# Side-chain substitutions in a nanobody against chorismate mutase

The target was chorismate mutase from Maribacter: MQTEAVYSSDLTFNLEIWKRELKFHLSELDMFQKKLEEIAGREDNGQSSLDLENFQNRILIERDAIGKLLHRCRAKLGNLHSADHYKNIDGQVQYEKRPLYDDLKHYIKLHYDFKEDIMEFFLKWL

The starting binder was a nanobody, numbered sequentially along its chain: QVQLVETGGGLVQPGGSLRLSCTASGFTFIDYVVTWYRQAPGKQRELVAVILVPLDVTNYTDSVRGRFTISRDNTKNMVYLQMNSLKPEDTAVYYCNVGTDDSWGQGTQVTVSS

The two are predicted to dock like this:
């Protein structure tokens, strides 16, 4: 595993921003789920049954992904708090940056691709 | 253009196993949602398993949960569907797809019969 020396305050800032982003995306998924359930309850929804299943499944899998990423962000913040007690470096800590940061970047791209797709699907119901 | 080829199907007895492969040409699976579907004769195509790449978060339809496993190999740019404890009800043509693309390959036939 590769680590880098970083300022604790910079790492905290980045992790808190990502937590905020992830929580906002959960709220978006709630809105999408409610609309999908509304559409699924209509008598004419049969023409879109595979699309509805795909979007509903995608929301479930995104919630799971967000939950895991939030847990990892919180764990890193917790480790940061604990490390402050025995570090003599001026606010710097060793951080395994790449796996979590890479996963967050890939997640955000997948999420915005999903938003484009599902919002386009919603337009079909206007 | 996204092009996907499904392989690994065949004839197997109930309780047997098969591993299906989904191979991409012209792109990598990074930042894609890869989904296995199946279609039995006279039925609509149905979702079987899904994976978010590269996060490797997965989900399954209830009838295959615990028996099928979707996975990927980063080095070979392949997505797999490992099918264990196969039942006659699993007989279908299996397709892989990315996102909600309407472009489908030929699929790979899985037949489970005694």
């Amino acid at each position: 595993m590769q680590t880098e020396a970083v300022y604790s305050s910079d790492l905290t800032f980045n992790l808190e921003i990502w937590k905020r982003e992830l929580k906002f995306h959960l709220s978006e998924l709630d809105m999408f789920q409610k609309k999908l359930e509304e559409i699924a309850g209509r008598e004419d929804n049969g023409q879109s049954s595979l699309d509805l299943e795909n979007f509903q499944n995608r929301i479930l899998i995104e919630r799971d992904a967000i939950g895991k990423l939030l847990h990892r962000c919180r764990a890193k913040l917790g480790n940061l708090h604990s490390a402050d007690h025995y570090k003599n470096i001026d606010g710097q800590v060793q951080y395994e940056k790449r796996p979590l940061y890479d996963d967050l970047k890939h997640y955000i791209k997948l999420h915005y691709d999903f938003k484009e797709d599902i919002m386009e699907f919603f337009l079909k119901w206007l | 253009q996204v092009q996907l080829v499904e392989t690994g199907g065949g004839l197997v007895q109930p309780g047997g196993s098969l591993r299906l492969s989904c191979t991409a040409s012209g792109f990598t699976f990074i930042d894609y949602v890869v989904t296995w579907y199946r279609q039995a004769p006279g039925k609509q195509r149905e979702l079987v398993a899904v994976i978010l790449v590269p996060l490797d978060v997965t989900n399954y339809t209830d009838s295959v949960r615990g028996r099928f496993t979707i996975s990927r190999d980063n080095t070979k740019n392949m997505v797999y569907l490992q099918m264990n404890s196969l039942k006659p009800e699993d007989t279908a043509v299996y397709y892989c797809n990315v996102g909600t693309d309407d472009s489908w390959g030929q699929g790979t036939q899985v037949t489970v019969s005694s």

All structures and changes in binding described here were predicted by computation rather than observed in experiments.

## CDR2 against the target helices

The first variant, Leu55Tyr in the binder's CDR2 loop, came out far behind the starting sequence in the prediction. Leucine had rested against target Asp103, Tyr107 and Leu110, whereas with tyrosine the binder could not be placed reliably. The site may have lacked room for a rigid aromatic ring.

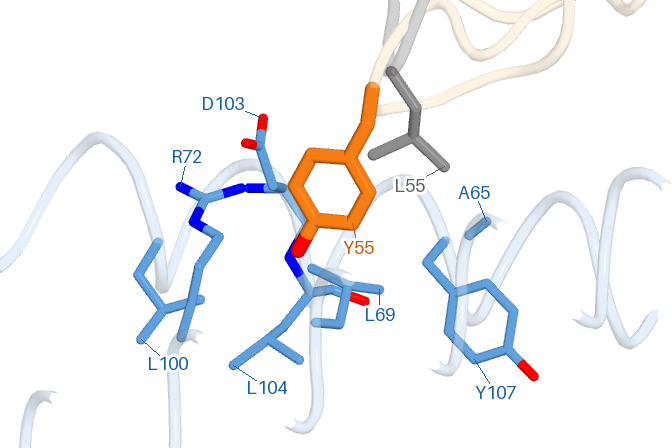
Leu55Tyr is overlaid on the earlier pose, with the old side chain gray, the new one orange and target residues, including Asp103 and Tyr107, blue. The close-ups each come from a single predicted structure, whose polar contacts are dashed; a bond that most other predictions lack is treated as absent in the text.

Predicted affinity also fell sharply with Pro54Gln. The binder's proline had lain against target His106, and its replacement left no well-defined complex. A flexible, polar amide was probably a poor substitute for a ring that offered a nonpolar packing surface.

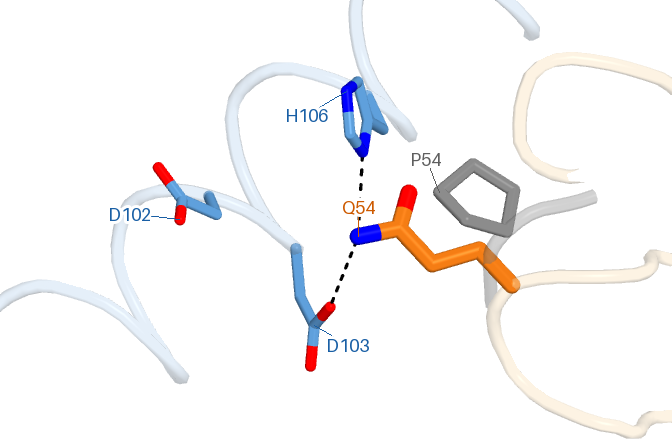
Pro54Gln is shown with target Asp102, Asp103 and His106.

Leu52Arg ranked much lower than the parent sequence. Leucine had contacted target Arg58 and Ile61, but the variant had no dependable binding orientation. A positive charge would plausibly be unwelcome beside both another arginine and a hydrophobic isoleucine. The starting sequence remained the parent.

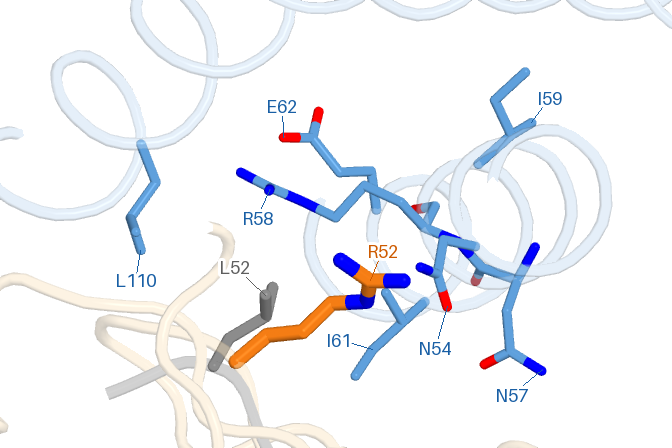
Leu52Arg is superimposed on the earlier pose near target Arg58, Ile61 and Glu62.

## CDR1 near target His106

With Asp31Gly/Tyr32Met, predicted affinity increased, and this variant became the parent sequence. Asp31 had hydrogen-bonded to target His106 and leaned against Lys109; glycine only grazed His106 and Leu110. Methionine, like the tyrosine before it, had little contact with target Leu110.

Elsewhere, binder Ile30, Val33 and Leu52 gained packing against target His106, Ile61 and Leu110, respectively, while binder Leu55 left target Tyr107. This resettling may have outweighed the lost hydrogen bond, although the comparison could not assign the benefit to either substitution.

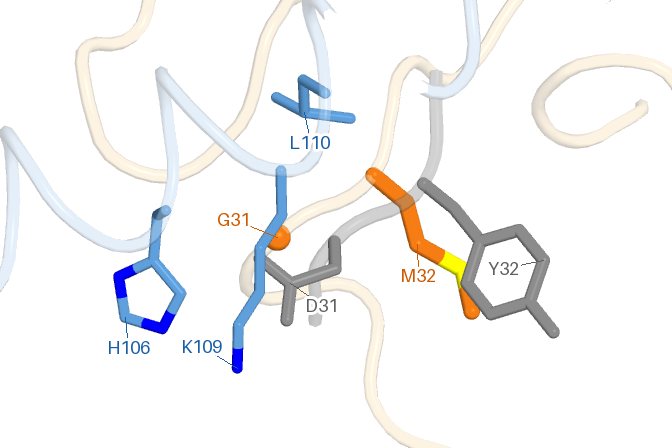
Asp31Gly/Tyr32Met is shown beside target His106, Lys109 and Leu110.

## The surface around target Ile61 and Ala65

The modelled interaction got weaker with Leu52Gln/Val57Ile. Glutamine kept leucine's contacts with target Ile61 and Leu110, and isoleucine kept valine's with Ile61, Asp64 and Ala65 but not Lys68. Binder Val50 gained target Asn57, while binder Val33 and Tyr37 lost packing. Either a polar amide against hydrophobic residues or extra bulk at position 57 could have been responsible.

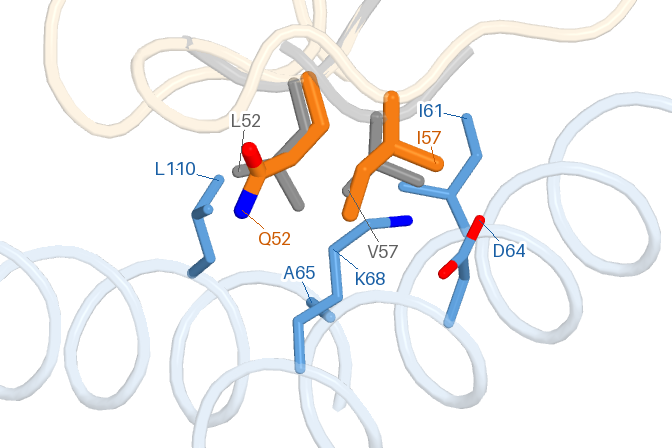
Leu52Gln/Val57Ile appears with target Ile61, Asp64, Ala65, Lys68 and Leu110.

Val50Asn caused a large decrease in predicted affinity. Both side chains lay against target Ile61, so contacts alone did not explain the result. Asparagine is close to valine in size, but its amide gives up hydrogen bonds to water on burial, and an isoleucine side chain cannot replace them. That cost was a likely cause.

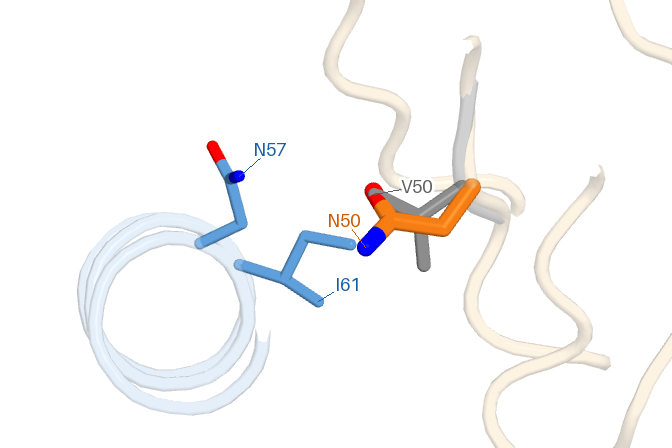
Val50Asn is drawn with target Asn57 and Ile61.

The double substitution Val50Arg/Leu55Phe ranked far lower. In the parent sequence, Val50 touched target Ile61, and Leu55 now sat against target Ala65, Leu69 and Asp103. No trustworthy arrangement emerged for the variant. Both the added charge and the aromatic ring resembled earlier unfavorable changes, but their effects could not be separated.

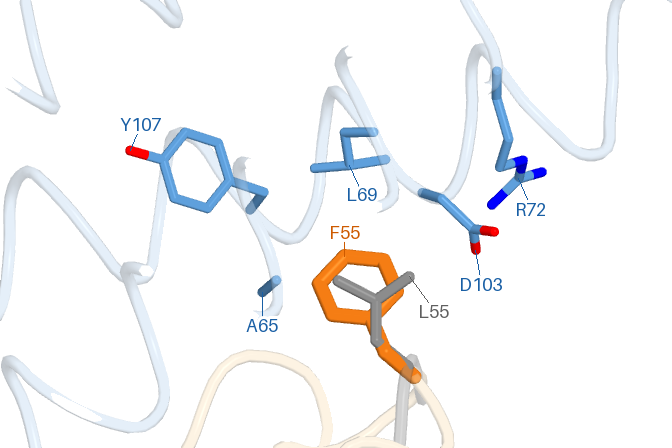
The Leu55Phe substitution is shown among target Ala65, Leu69, Arg72, Asp103 and Tyr107.

Val33Gln, in CDR1, left predicted affinity about the same and was not kept. Valine's packing against target Arg58 and Ile61 gave way to hydrogen bonds with Asn54 and Arg58. Binder Leu55 exchanged target Ala65 and Leu69 for Tyr107 and Leu110, binder Leu52 gained target Arg58, and binder Tyr37 lost its packing against target Asn54. Here an amide found polar partners, which apparently just repaid what was lost.

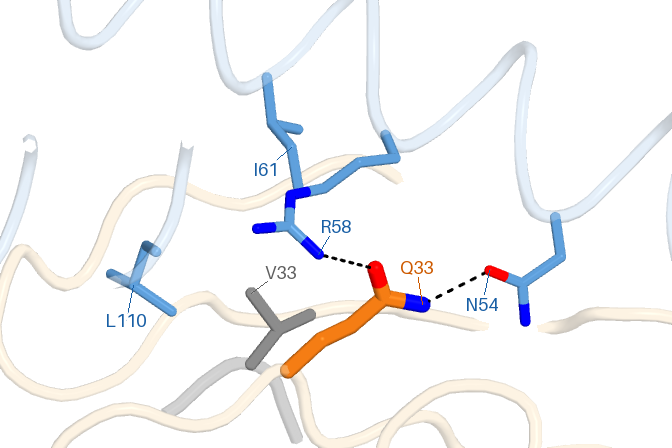
Val33Gln is shown with target Asn54, Arg58, Ile61 and Leu110.

Leu55Trp made the modelled interaction much weaker. Leucine had fitted against target Ala65, Leu69 and Asp103, while the tryptophan variant could not be positioned with confidence. Together with the tyrosine and phenylalanine variants, this suggested that the site accommodated an aliphatic chain more readily than a broad, flat ring.

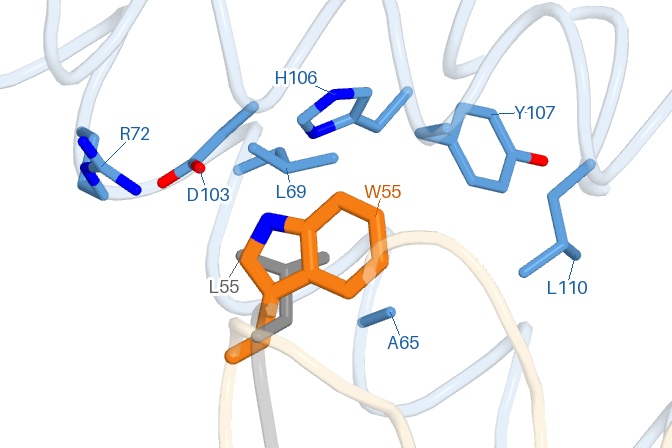
Leu55Trp appears among target residues including Ala65, Leu69, Asp103 and Tyr107.

## Loop contacts near target His106 and Asn57

Gly31Asp/Pro54Phe ranked about level with the parent sequence, which was retained. The restored aspartate again hydrogen-bonded to target His106 and touched Lys109. Phenylalanine extended proline's contact with His106 to target Asp103, Tyr107 and Leu110. Binder Thr100 also reached target Phe55, while binder Leu52 lost target Ile61. The added contacts thus brought no net predicted benefit.

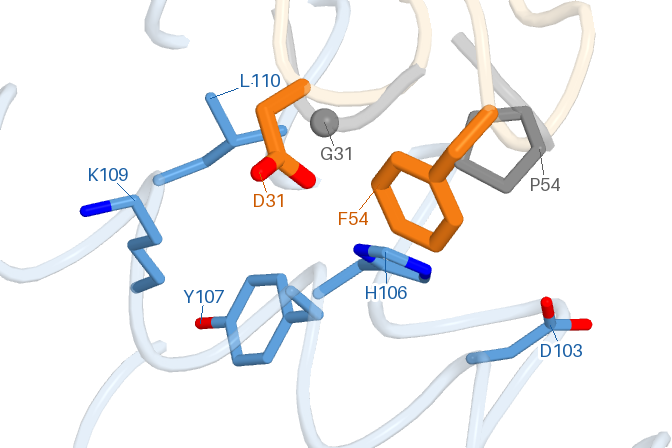
Gly31Asp/Pro54Phe is drawn with target Asp103, His106, Tyr107, Lys109 and Leu110.

Predicted affinity fell steeply with Asn59Asp in CDR2. The binder's asparagine had formed a hydrogen bond to target Asn57, and the variant's placement was uncertain. Aspartate has nearly the same shape, but its side chain is charged and normally cannot donate a hydrogen bond. Either difference might have disrupted the pairing.

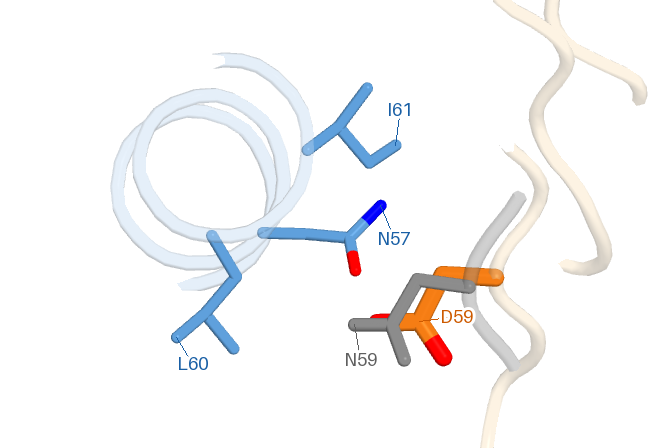
Asn59Asp is shown beside target Asn57, Leu60 and Ile61.

Gly31Asn/Val53Tyr came out far behind in the prediction. Asparagine settled against target His106, which glycine had only brushed, while tyrosine engaged target Leu110 as little as valine had. Binder Pro54 gained target Asp103, but binder Ile30 and Val33 lost target His106 and Ile61, respectively. One or both larger side chains may have disturbed the fit of CDR1.

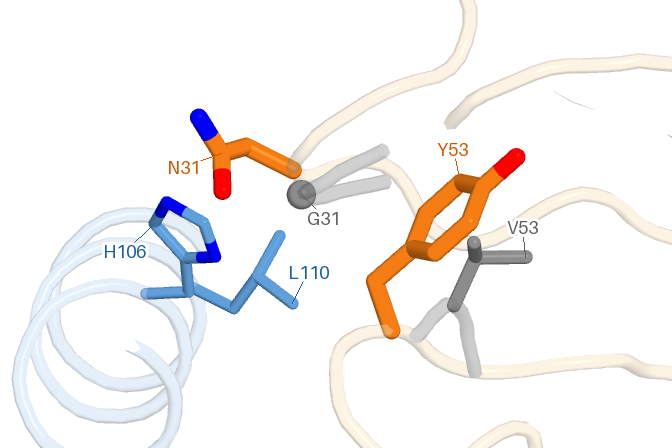
Gly31Asn/Val53Tyr appears with target His106 and Leu110.

Pro54Phe on its own ranked higher and was carried into the parent sequence. Where proline had met only target His106, phenylalanine spread across Asp103, His106, Tyr107 and Leu110, although binder Val33 lost target Ile61. The aromatic and aliphatic side chains of this patch probably suited a large nonpolar ring.

The same substitution had brought no gain alongside Gly31Asp. Aspartate at binder position 31 therefore appeared to offset the benefit, despite its hydrogen bond.

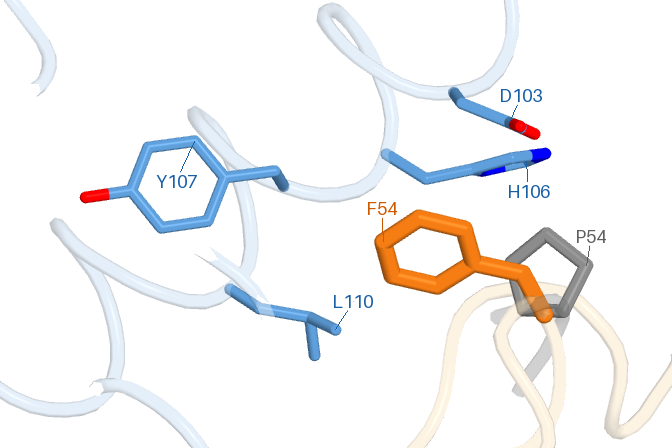
Pro54Phe is shown against target Asp103, His106, Tyr107 and Leu110.

## CDR2 along the helix bearing target Ile61

Against the new parent sequence, Leu55Ile/Val57Ile greatly decreased predicted affinity. Position 55 kept target Ala65 and Leu69 and added Lys68; position 57 kept target Ile61, Asp64 and Lys68 and added Ala65. Only the contact between binder Leu47 and target Glu53 disappeared, which hardly explained so large an effect. Altered branching at 55 or added bulk at 57 may have strained the fit.

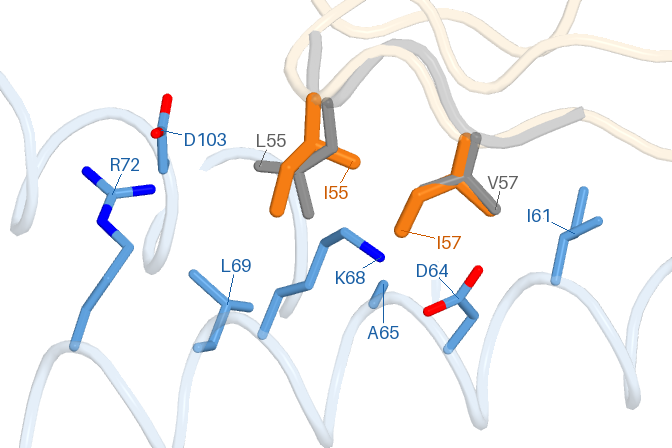
Leu55Ile/Val57Ile is drawn with target residues including Ile61, Asp64, Ala65, Lys68 and Leu69.

The Thr58Tyr variant ranked lower. Threonine and tyrosine each made only glancing contact with target Ile61, and the contacts offered no explanation for the decline.

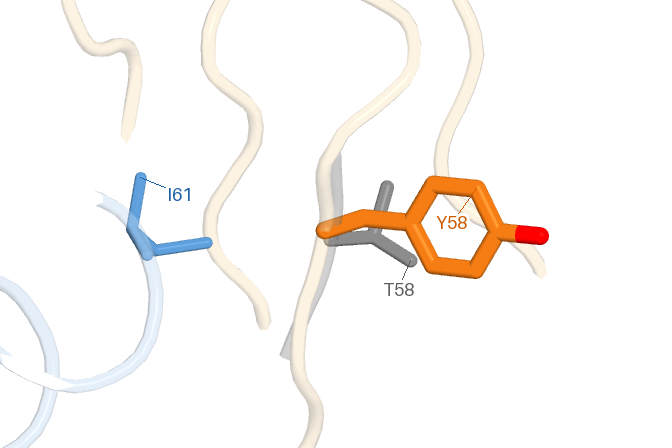
Thr58Tyr is shown near target Ile61.

Val50Asn, now made in the parent sequence carrying Phe54, weakened the modelled interaction again, though less severely. Asparagine still met target Ile61 as valine had, but binder Val33 and Phe54 both lost target Leu110. A decline in both backgrounds supported the inference that this position needed a nonpolar side chain.

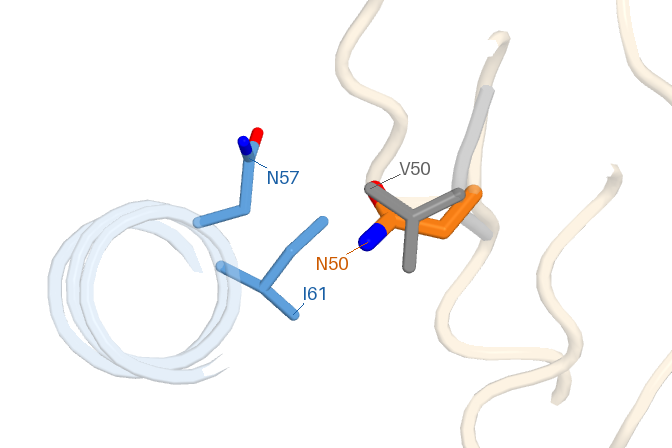
Val50Asn appears beside target Asn57 and Ile61.

With Val50Tyr, predicted affinity fell a long way. Tyrosine preserved the contact with target Ile61 and added a hydrogen bond to Asp64, but the binder shifted on the target. Its Val33 lost target Arg58, and its framework residue Tyr37 lost both packing against target Leu50 and a hydrogen bond to target Asn54. The ring was presumably too large to fit without displacing other parts of the interface.

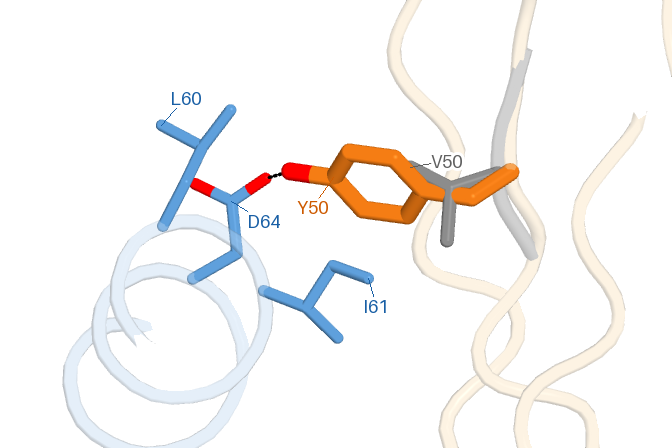
Val50Tyr is shown with target Leu60, Ile61 and Asp64, with the old binder overlaid on the new pose.

Leu52Met came out ahead in the prediction and was kept. Methionine retained leucine's contacts with target Ile61 and Leu110 and also reached Glu62 and Ala65, while binder Val33 regained target Ile61. Its unbranched chain probably followed the surface more closely. Arginine and glutamine are flexible too, but variants carrying them had ranked lower, suggesting that reach helped only when the side chain stayed nonpolar.

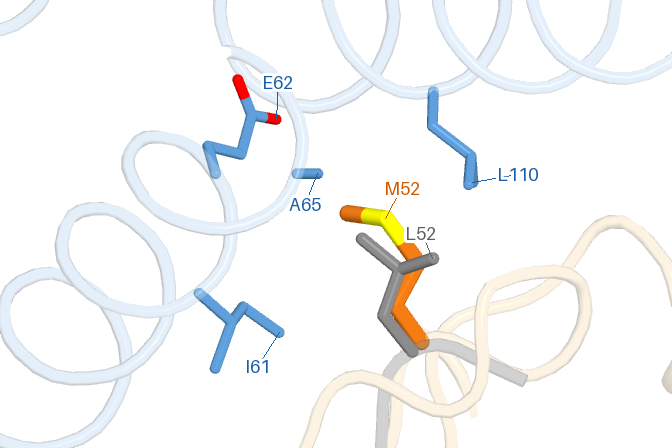
Leu52Met is drawn with target Ile61, Glu62, Ala65 and Leu110.

## The interface as a whole

The best design carried Asp31Gly/Tyr32Met/Leu52Met/Pro54Phe and ranked far higher than the starting nanobody, with a confidently predicted interface.

Its sequence was: QVQLVETGGGLVQPGGSLRLSCTASGFTFIGMVVTWYRQAPGKQRELVAVIMVFLDVTNYTDSVRGRFTISRDNTKNMVYLQMNSLKPEDTAVYYCNVGTDDSWGQGTQVTVSS

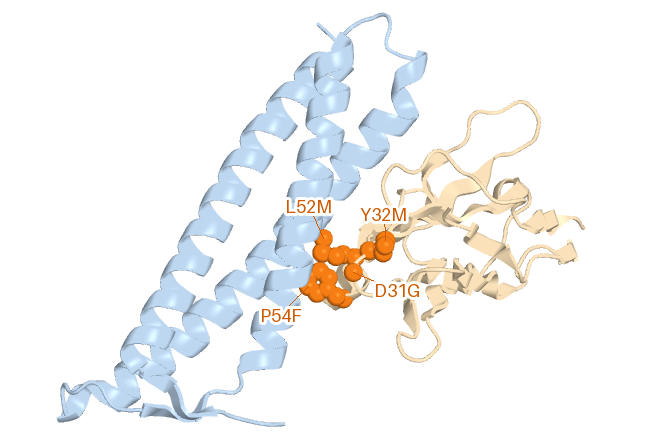
The final complex is shown with the target pale blue, the binder pale orange and the side chains that differ from the start as orange spheres.

The predictions favored a largely nonpolar CDR2 face, with each side chain matched in size to its site. Compact Val50 and flexible Met52 covered target Ile61, and aromatic Phe54 spanned target Asp103, His106, Tyr107 and Leu110. Aliphatic Leu55 and Val57 lay along the target helix around Ala65.

Around this core, the predictions favored a neutral amide at binder position 59 to pair with target Asn57, and glycine over aspartate at position 31. Binder Ile30 met target His106, and position 33 accepted either valine's packing or glutamine's hydrogen bonds. Framework residues Tyr37 and Leu47 together covered target Leu50, Glu53, Asn54 and Asn57, although neither was varied.

The changes to avoid, by these predictions, were polar or bulky side chains at binder position 50, charged or strongly polar ones at 52, glutamine at 54, aromatic rings at 55, tyrosine at 58 and aspartate at 59. Isoleucine at 55 or 57 and tyrosine at 53 were suspect, but appeared only in double substitutions. Overall, the predictions rewarded well-fitted nonpolar packing more than additional hydrogen bonds.